Scientist: The surface this binder covers is a broad, mostly hydrophobic stretch of helices and adjoining loops on a bacterial group 1 truncated hemoglobin.

The target sequence is: MSKTLYERIGGEPAVNAAVDIFYRKVLNDPRINRFFDNVDMEKQAAKQKAFLTMAFGGPHSYTGQDMRTGHAHLVKMGLNDSHFDAVVEDLGATLVELNVPQELINEVVAICEPTRNDVLGR

The starting minibinder, 66 residues long, is: MSEKEKKERRKEILKFLKKNFPEFAKFFNKIWDEYEKDGFSVDQIKFFIILGALAYALIKVVLKSN

Folding the sequences together gives this model.
């Protein structure tokens, strides 16, 4: 019987730790934290953790919940280069906090950079 | 944003995910539909999906380092 990637990474605690650290850095980053305006962050984090769990092959029953905080706010927030840079920087800082060797951090950044224009719609 | 523009931007993100994060891309429609049902803008949904995809890459790197 083969183990899922979810089981191999330590399951829910490993996913929770990575998400919590990354989201903490993003939420405290004034360059990008406005994207979370009017977002219930507890429910948003739970939704992200569920999607990551499914992507890693873990248990994938998930019941959606209304994520809005009661003030519907249509925010037109275009992504630009400074937002992309901030996200990549916060990802790198997350990997540093997790004691990931610099060579692997460089690998992740290298995966991100070619995506820039696609992410920004250029 | 017109419905035509929303559809095109959704296609662009899916193309990006299939290229760079194929295992995450399998759940794209479910993820997008959940956020859209919650009333988030296309720009917010795009941002959240990209964060999720990058978090997925982060966890894979952590596994490789351990």
């Amino acid at each position: 019987m083969s183990k899922t990637l979810y089981e191999r990474i330590g399951g829910e605690p490993a996913v929770n730790a990575a998400v919590d650290i990354f989201y903490r850095k993003v939420l405290n980053d004034p360059r990008i934290n406005r994207f979370f305006d009017n977002v219930d962050m507890e429910k948003q984090a739970a939704k992200q953790k569920a999607f990551l769990t499914m992507a890693f092959g873990g248990p994938h029953s998930y019941t959606g919940q209304d994520m809005r905080t009661g003030h519907a706010h249509l925010v037109k927030m275009g992504l630009n280069d400074s937002h992309f840079d901030a996200v990549v920087e916060d990802l790198g800082a997350t990997l540093v906090e997790l004691n990931v060797p610099q060579e692997l951090i460089n690998e992740v950044v290298a995966i991100c950079e070619p995506t820039r224009n696609d992410v920004l719609g250029r | 944003m017109s419905e035509k523009e929303k559809k095109e931007r959704r296609k662009e993100i899916l193309k990006f995910l299939k290229k760079n994060f194929p295992e995450f891309a399998k759940f794209f429609n479910k993820i997008w539909d959940e956020y859209e049902k919650d009333g988030f803008s296309v720009d917010q949904i795009k941002f959240f999906i990209i964060l999720g995809a990058l978090a997925y890459a982060l966890i894979k790197v952590v596994l490789k380092s351990n």

How do they meet?

Colleague: The binder's third helix makes most of the contacts, flanked by its other two helices and their loops. All the structures and binding effects we discuss are computed, and none is measured.

Scientist: What does D43L do, at the start of the third helix?

Colleague: It is expected to hurt. The binder's Asp43 rests against target Met77, while the mutant has no reliably predicted placement. Leucine would seem a reasonable neighbour for methionine, so that contact doesn't explain the result.

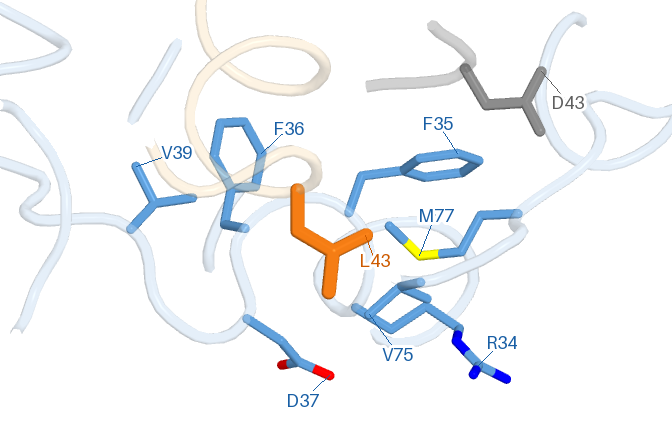
D43L overlaid on the parent's pose near target Phe35, Val75 and Met77, with the old side chain gray, the new one orange and target residues blue. In every panel, a dashed line is a polar contact in that particular model; the text counts only contacts that most of the models share.

Scientist: And Q44W, next door?

Colleague: That is also expected to hurt. Binder Gln44 hydrogen-bonds to the backbone of target Phe35. The mutant's placement is uncertain, but a bulky tryptophan may be unable to reproduce that bond.

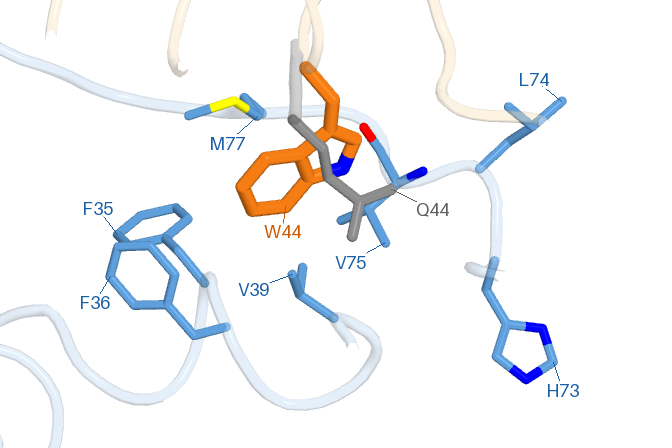
Q44W beside target Phe35, Phe36 and Val75.

Scientist: What about F47K?

Colleague: Lysine is expected to hurt, and no clear binding mode emerges. Binder Phe47 nestles among target Ile32, Phe35, Phe36, Leu79 and Val87, a nonpolar cluster where burying a charge is probably costly.

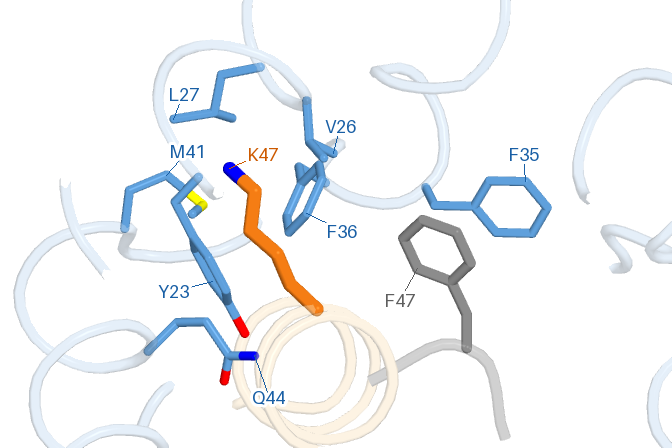
F47K overlaid on the parent's pose, with target Val26, Phe35 and Phe36.

Scientist: How does A55L fare, midway along that helix?

Colleague: It is expected to hurt. Binder Ala55 touches target Phe22 and Leu52. The mutant can't be placed with confidence, so crowding in this parent is only a possible cause.

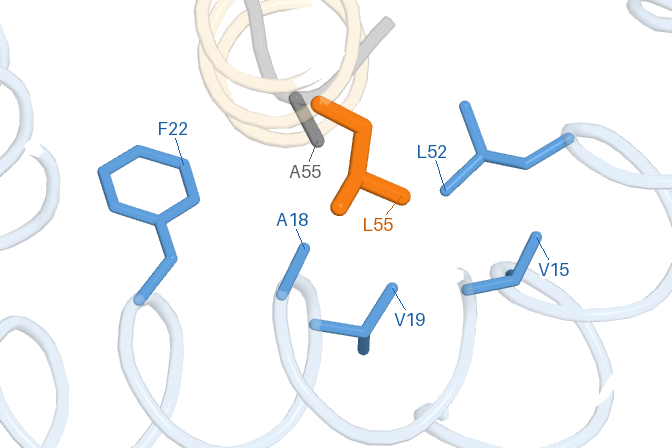
A55L overlaid on the parent's pose near target Ala18, Phe22 and Leu52.

Scientist: And V61L, near the helix's end?

Colleague: This too is expected to hurt, so the starting design remains the parent. Binder Val61 lies against target Leu104 and Val108, and the mutant's contacts are uncertain. Both side chains are hydrophobic, which suggests a problem of size or shape.

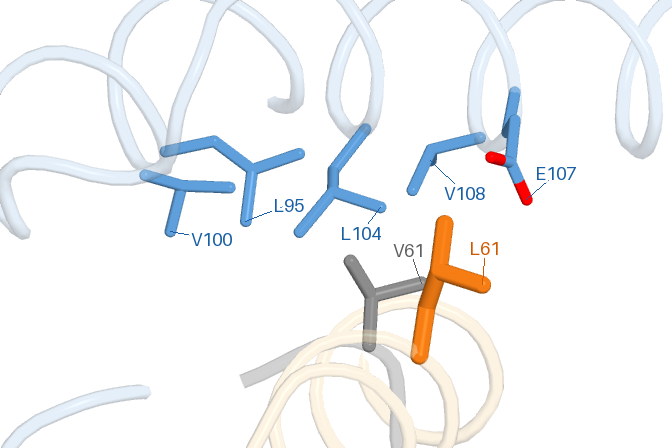
V61L with target Leu104, Glu107 and Val108.

Scientist: What happens with L58A?

Colleague: It is expected to help, and this mutant becomes the parent. Binder Leu58 touches target Ala18, Leu91, Thr94 and Leu95, whereas alanine meets Leu91 and Val108. Elsewhere, binder Asn20 gains a hydrogen bond to target Asp118, though some packing is lost. The smaller side chain may let the helix settle more comfortably.

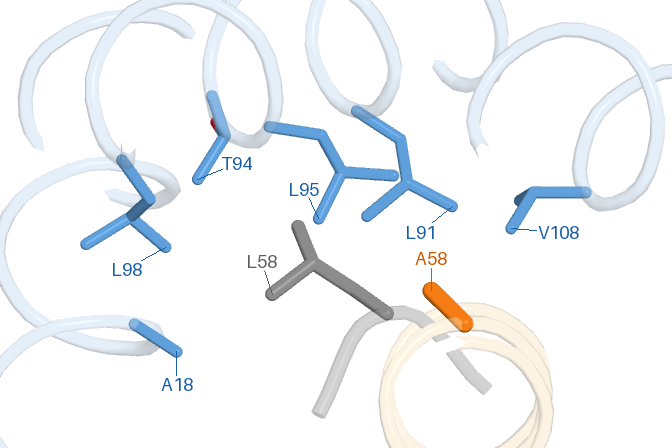
L58A among target Ala18, Leu91, Leu95 and Val108.

Scientist: What does A55L do on this parent?

Colleague: Now it is expected to help, and it is kept. Binder Ala55 touches only target Phe22 here, while leucine also reaches Ala18, Val19 and Leu52. The two A55L mutants differ only at binder position 58, about a helical turn away, so alanine there probably makes room for leucine here.

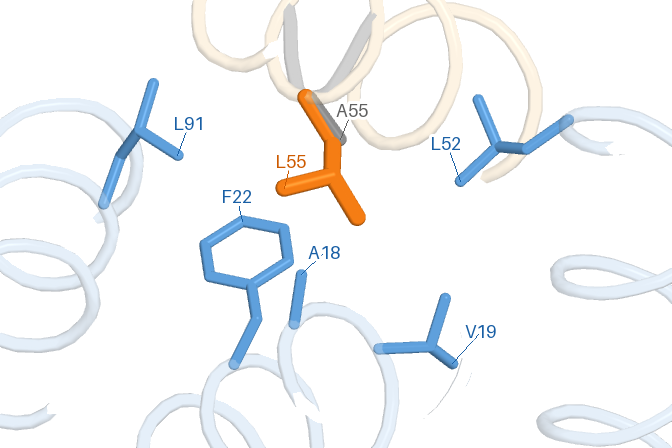
A55L with target Ala18, Val19, Phe22 and Leu52.

Scientist: And L54P?

Colleague: Proline is expected to hurt badly. Binder Leu54 contacts target Cys112, and the mutant has no dependable placement. Proline lacks the backbone hydrogen that helical bonding needs, so it probably distorts the main binding helix.

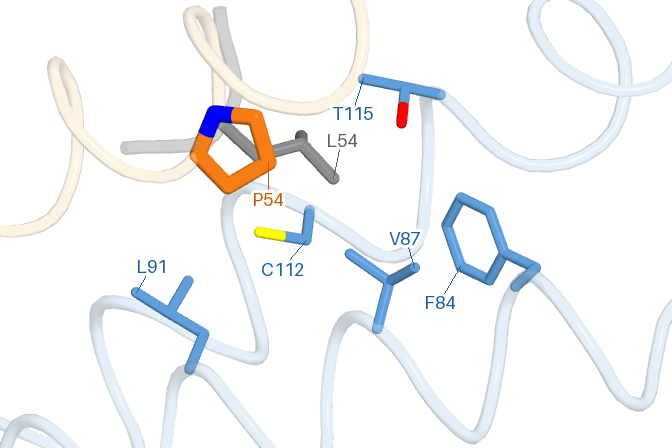
L54P near target Phe84, Val87 and Cys112.

Scientist: What about Q44F?

Colleague: That is expected to hurt a great deal. Binder Gln44 bonds to the backbone of target Phe35 and touches Val75, while phenylalanine merely leans on Phe35. Binder Ser41 also loses its hydrogen bond to the target's Val75 backbone. Together with Q44W, this suggests that these target loops suit a polar partner better than a large ring.

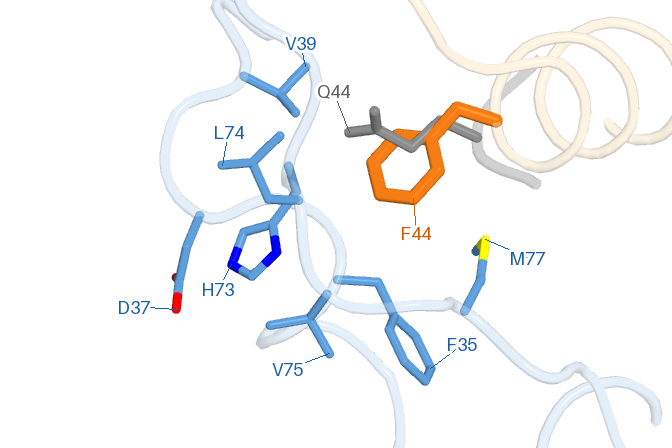
Q44F beside target Phe35, Leu74 and Val75.

Scientist: Suppose F27E, F48L, I49A and A58L come together?

Colleague: The set is expected to hurt severely, and its placement is unresolved. In the parent, Phe27 on the second helix covers target Met54 and Ala55. Binder Phe48 meets target Phe36, Gln44 and Gln48, binder Ile49 has no consistent partner, and binder Ala58 touches target Leu91, Leu95 and Val108. A charge on a nonpolar patch, or leucines crowding at binder positions 55 and 58, could be responsible, but no substitution is isolated.

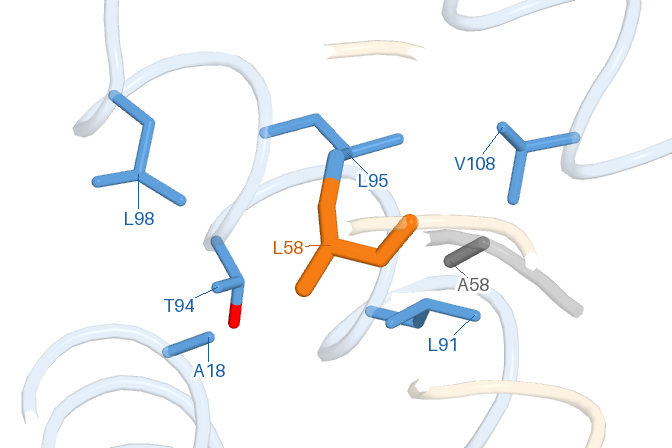
A58L among target Leu91, Leu95 and Val108.

Scientist: And F24Y, I31E, G52E and L55I together?

Colleague: They are expected to make little difference, so the parent stays. On the second helix, position 24 shifts from target Ala55 to Phe51, and Glu31 keeps isoleucine's contact with Phe51 while adding a salt bridge to target Lys47. Binder Glu52 presses against target Gln48 and Phe51, where glycine only grazes the surface. Binder Ile55 trades target Ala18 and Val19 for Gln48, and backbone hydrogen bonds from binder Asp38 and Phe48 disappear. Gains and losses may cancel.

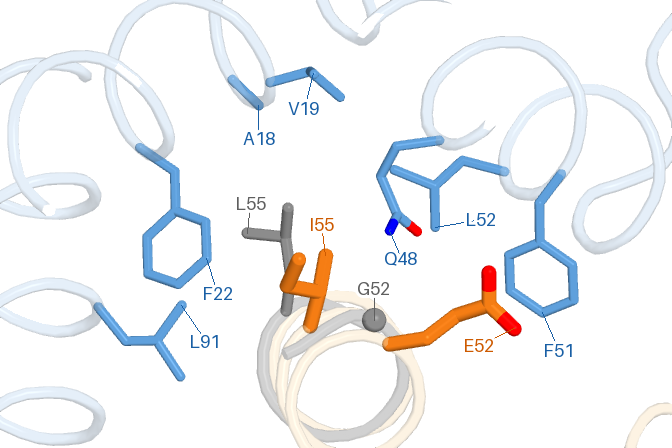
L55I and G52E with target Phe22, Gln48, Phe51 and Leu52.

Scientist: What does F47Y do?

Colleague: The added hydroxyl is expected to hurt. Tyrosine keeps target Phe35 and Phe36 but loses Ile32, Leu79 and Val87, and binder Gln44 loses its bond to the target backbone. As with lysine, this cluster seems to tolerate polarity poorly.

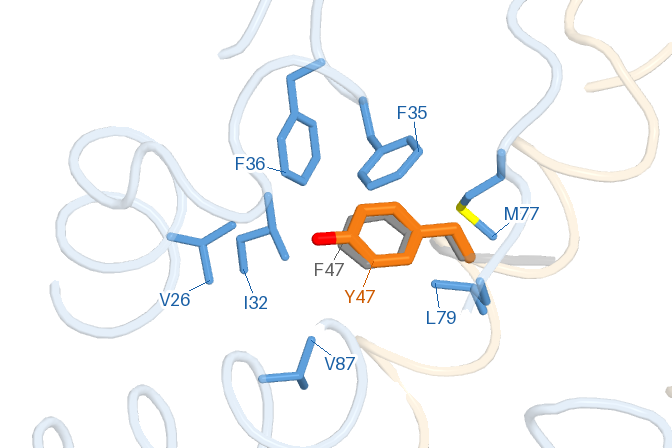
F47Y among target Ile32, Phe35, Phe36, Leu79 and Val87.

Scientist: How about D38N, on the second helix?

Colleague: It is expected to be neutral and isn't kept. Binder Asp38 forms a salt bridge with target Lys47 and a backbone hydrogen bond to Arg68, but sits near the like-charged Asp66. Asparagine instead touches target Met67 and bonds to its backbone. Removing both an attraction and a repulsion may be an even trade.

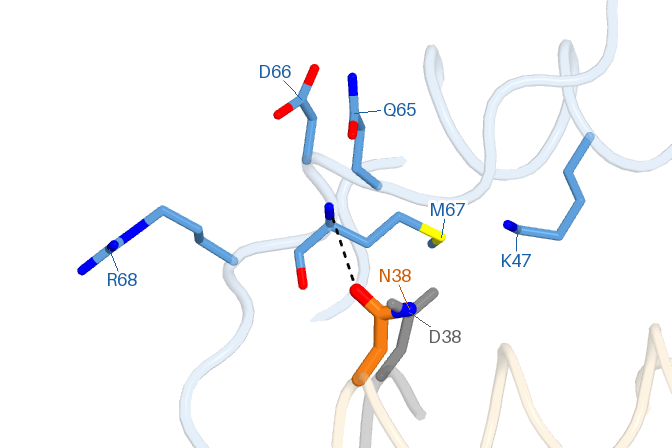
D38N near target Lys47, Asp66, Met67 and Arg68.

Scientist: And L54Y?

Colleague: Tyrosine is expected to help, and it is carried forward. Where binder Leu54 touches only target Cys112, the ring also reaches Phe84 and Val87, and the residue hydrogen-bonds to Thr115. An aromatic body with a polar tip seems to suit this nonpolar pocket bordered by threonine.

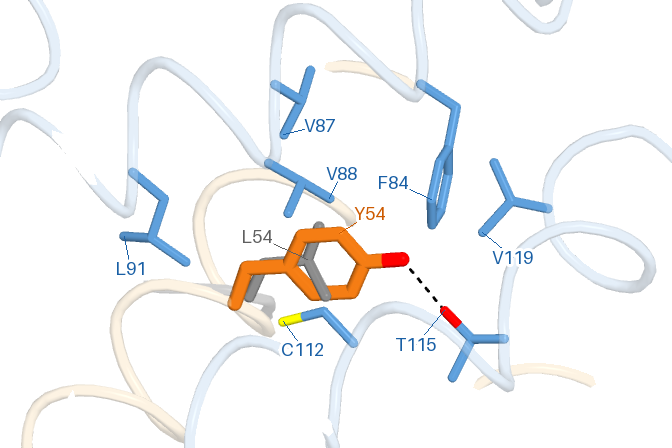
L54Y with target Phe84, Val87, Cys112 and Thr115.

Scientist: What about Y56F?

Colleague: No real change is expected, and the parent stands. Either ring lies against target Leu52, Ala55 and Phe56, so the hydroxyl appears dispensable.

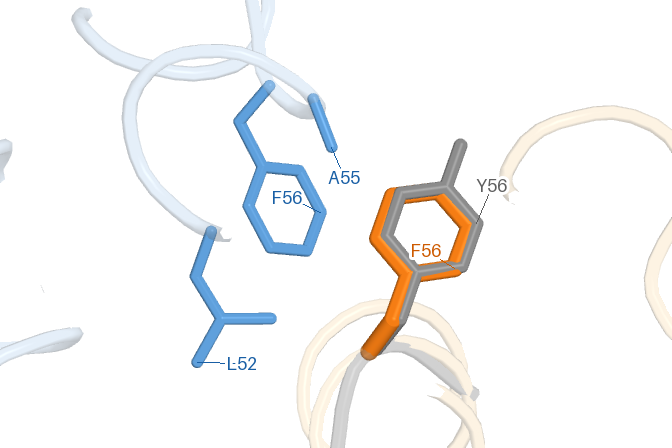
Y56F against target Leu52, Ala55 and Phe56.

Scientist: And L55I alone?

Colleague: It is expected neither to help nor to hurt, so leucine stays. Isoleucine keeps target Phe22 and Leu52 but gives up Ala18 and Val19, suggesting that those outer contacts aren't essential.

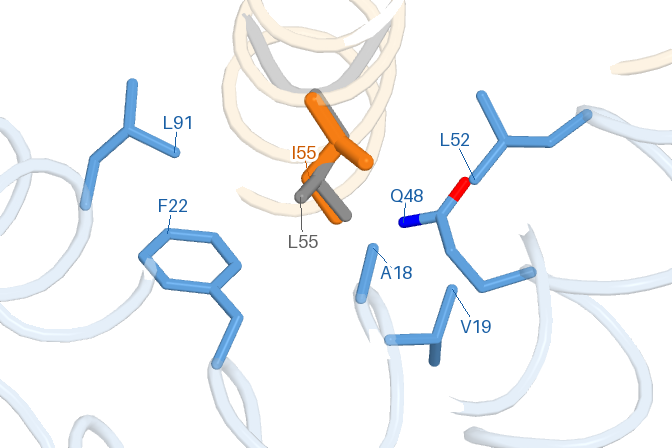
L55I with target Ala18, Val19, Phe22 and Leu52.

Scientist: What comes of combining F40Y, F48L, Y56F and L63I?

Colleague: Together they are expected to help, and all four enter the parent. In the loop before the third helix, Tyr40 keeps phenylalanine's contact with target Val39, adds His71 and hydrogen-bonds to target Gln44. Binder Leu48 still touches target Phe36 and Gln44 but lacks the old backbone bond to Gln48. Binder position 56 keeps its partners, and Ile63 retains target Leu5 and Ile9 while losing Arg8. The new hydrogen bond may contribute, but no single substitution can take the credit.

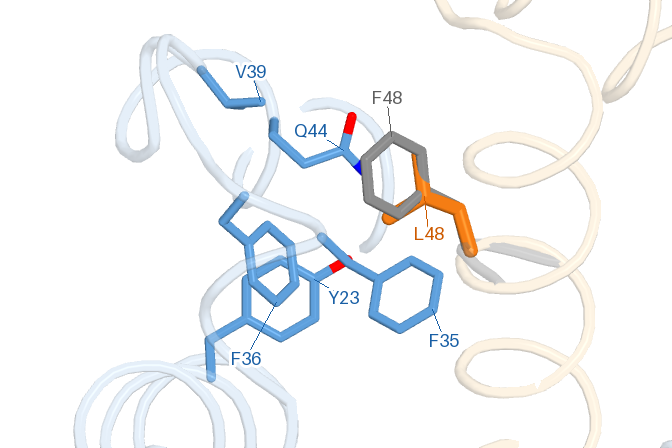
F48L near target Phe36, Val39 and Gln44.

Scientist: And N20Y, on the first helix?

Colleague: Binding is expected to stay about the same, so asparagine remains. Binder Asn20 already touches target Thr115 and hydrogen-bonds to Asp118. Tyrosine does both, rests against Asp118 and bonds to the backbone of target Pro114. The contacts don't explain why these additions bring no gain.

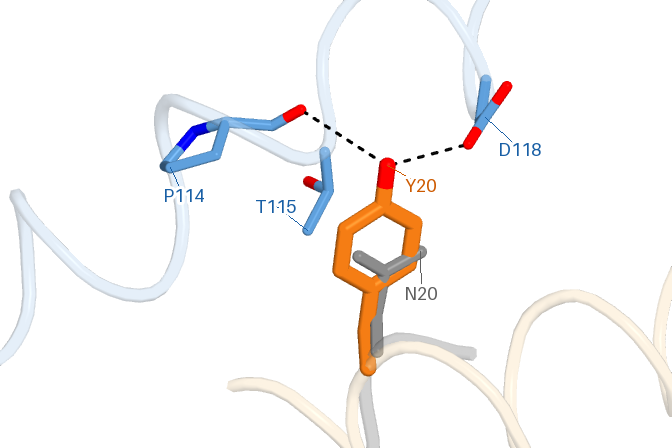
N20Y beside target Pro114, Thr115 and Asp118.

Scientist: Which design comes out best overall?

Colleague: The one carrying F40Y, F48L, L54Y, A55L, Y56F, L58A and L63I. It is predicted to bind far better than the starting design, with a confidently modelled interface.

Its sequence is: MSEKEKKERRKEILKFLKKNFPEFAKFFNKIWDEYEKDGYSVDQIKFLIILGAYLFAAIKVVIKSN

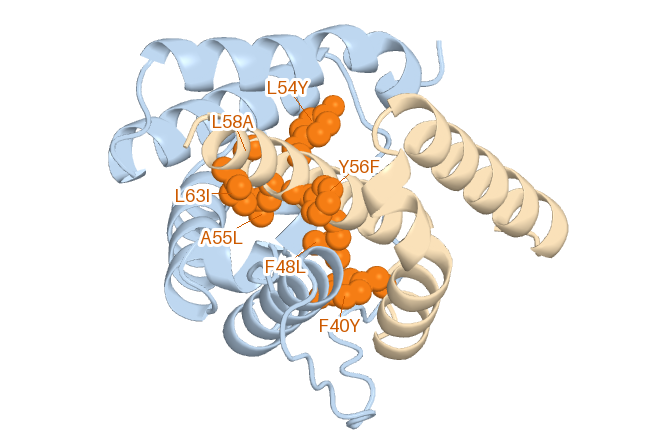
The final complex, with the target pale blue, the binder pale orange and side chains that differ from the start as orange spheres.

Scientist: So what does this target want from a binder?

Colleague: The predictions favor a largely hydrophobic third helix with carefully matched side chains. On the binder, that means phenylalanine at 47 against target Phe35 and Phe36, tyrosine at 54 reaching target Phe84 and Thr115, and leucine or isoleucine at 55 against target Phe22, paired with a small alanine at 58. Either phenylalanine or tyrosine serves at 56, and valine is preferred to leucine at 61.

Near the target's loops, they favor the binder's polar Asp43 and Gln44, which bond to the target backbone in the final model. Binder Tyr40, Leu48 and Ile63 are supported only as part of a group. The predictions argue against leucine at binder position 43, large rings at 44, a charge or hydroxyl at 47, proline at 54, and leucines at both 55 and 58.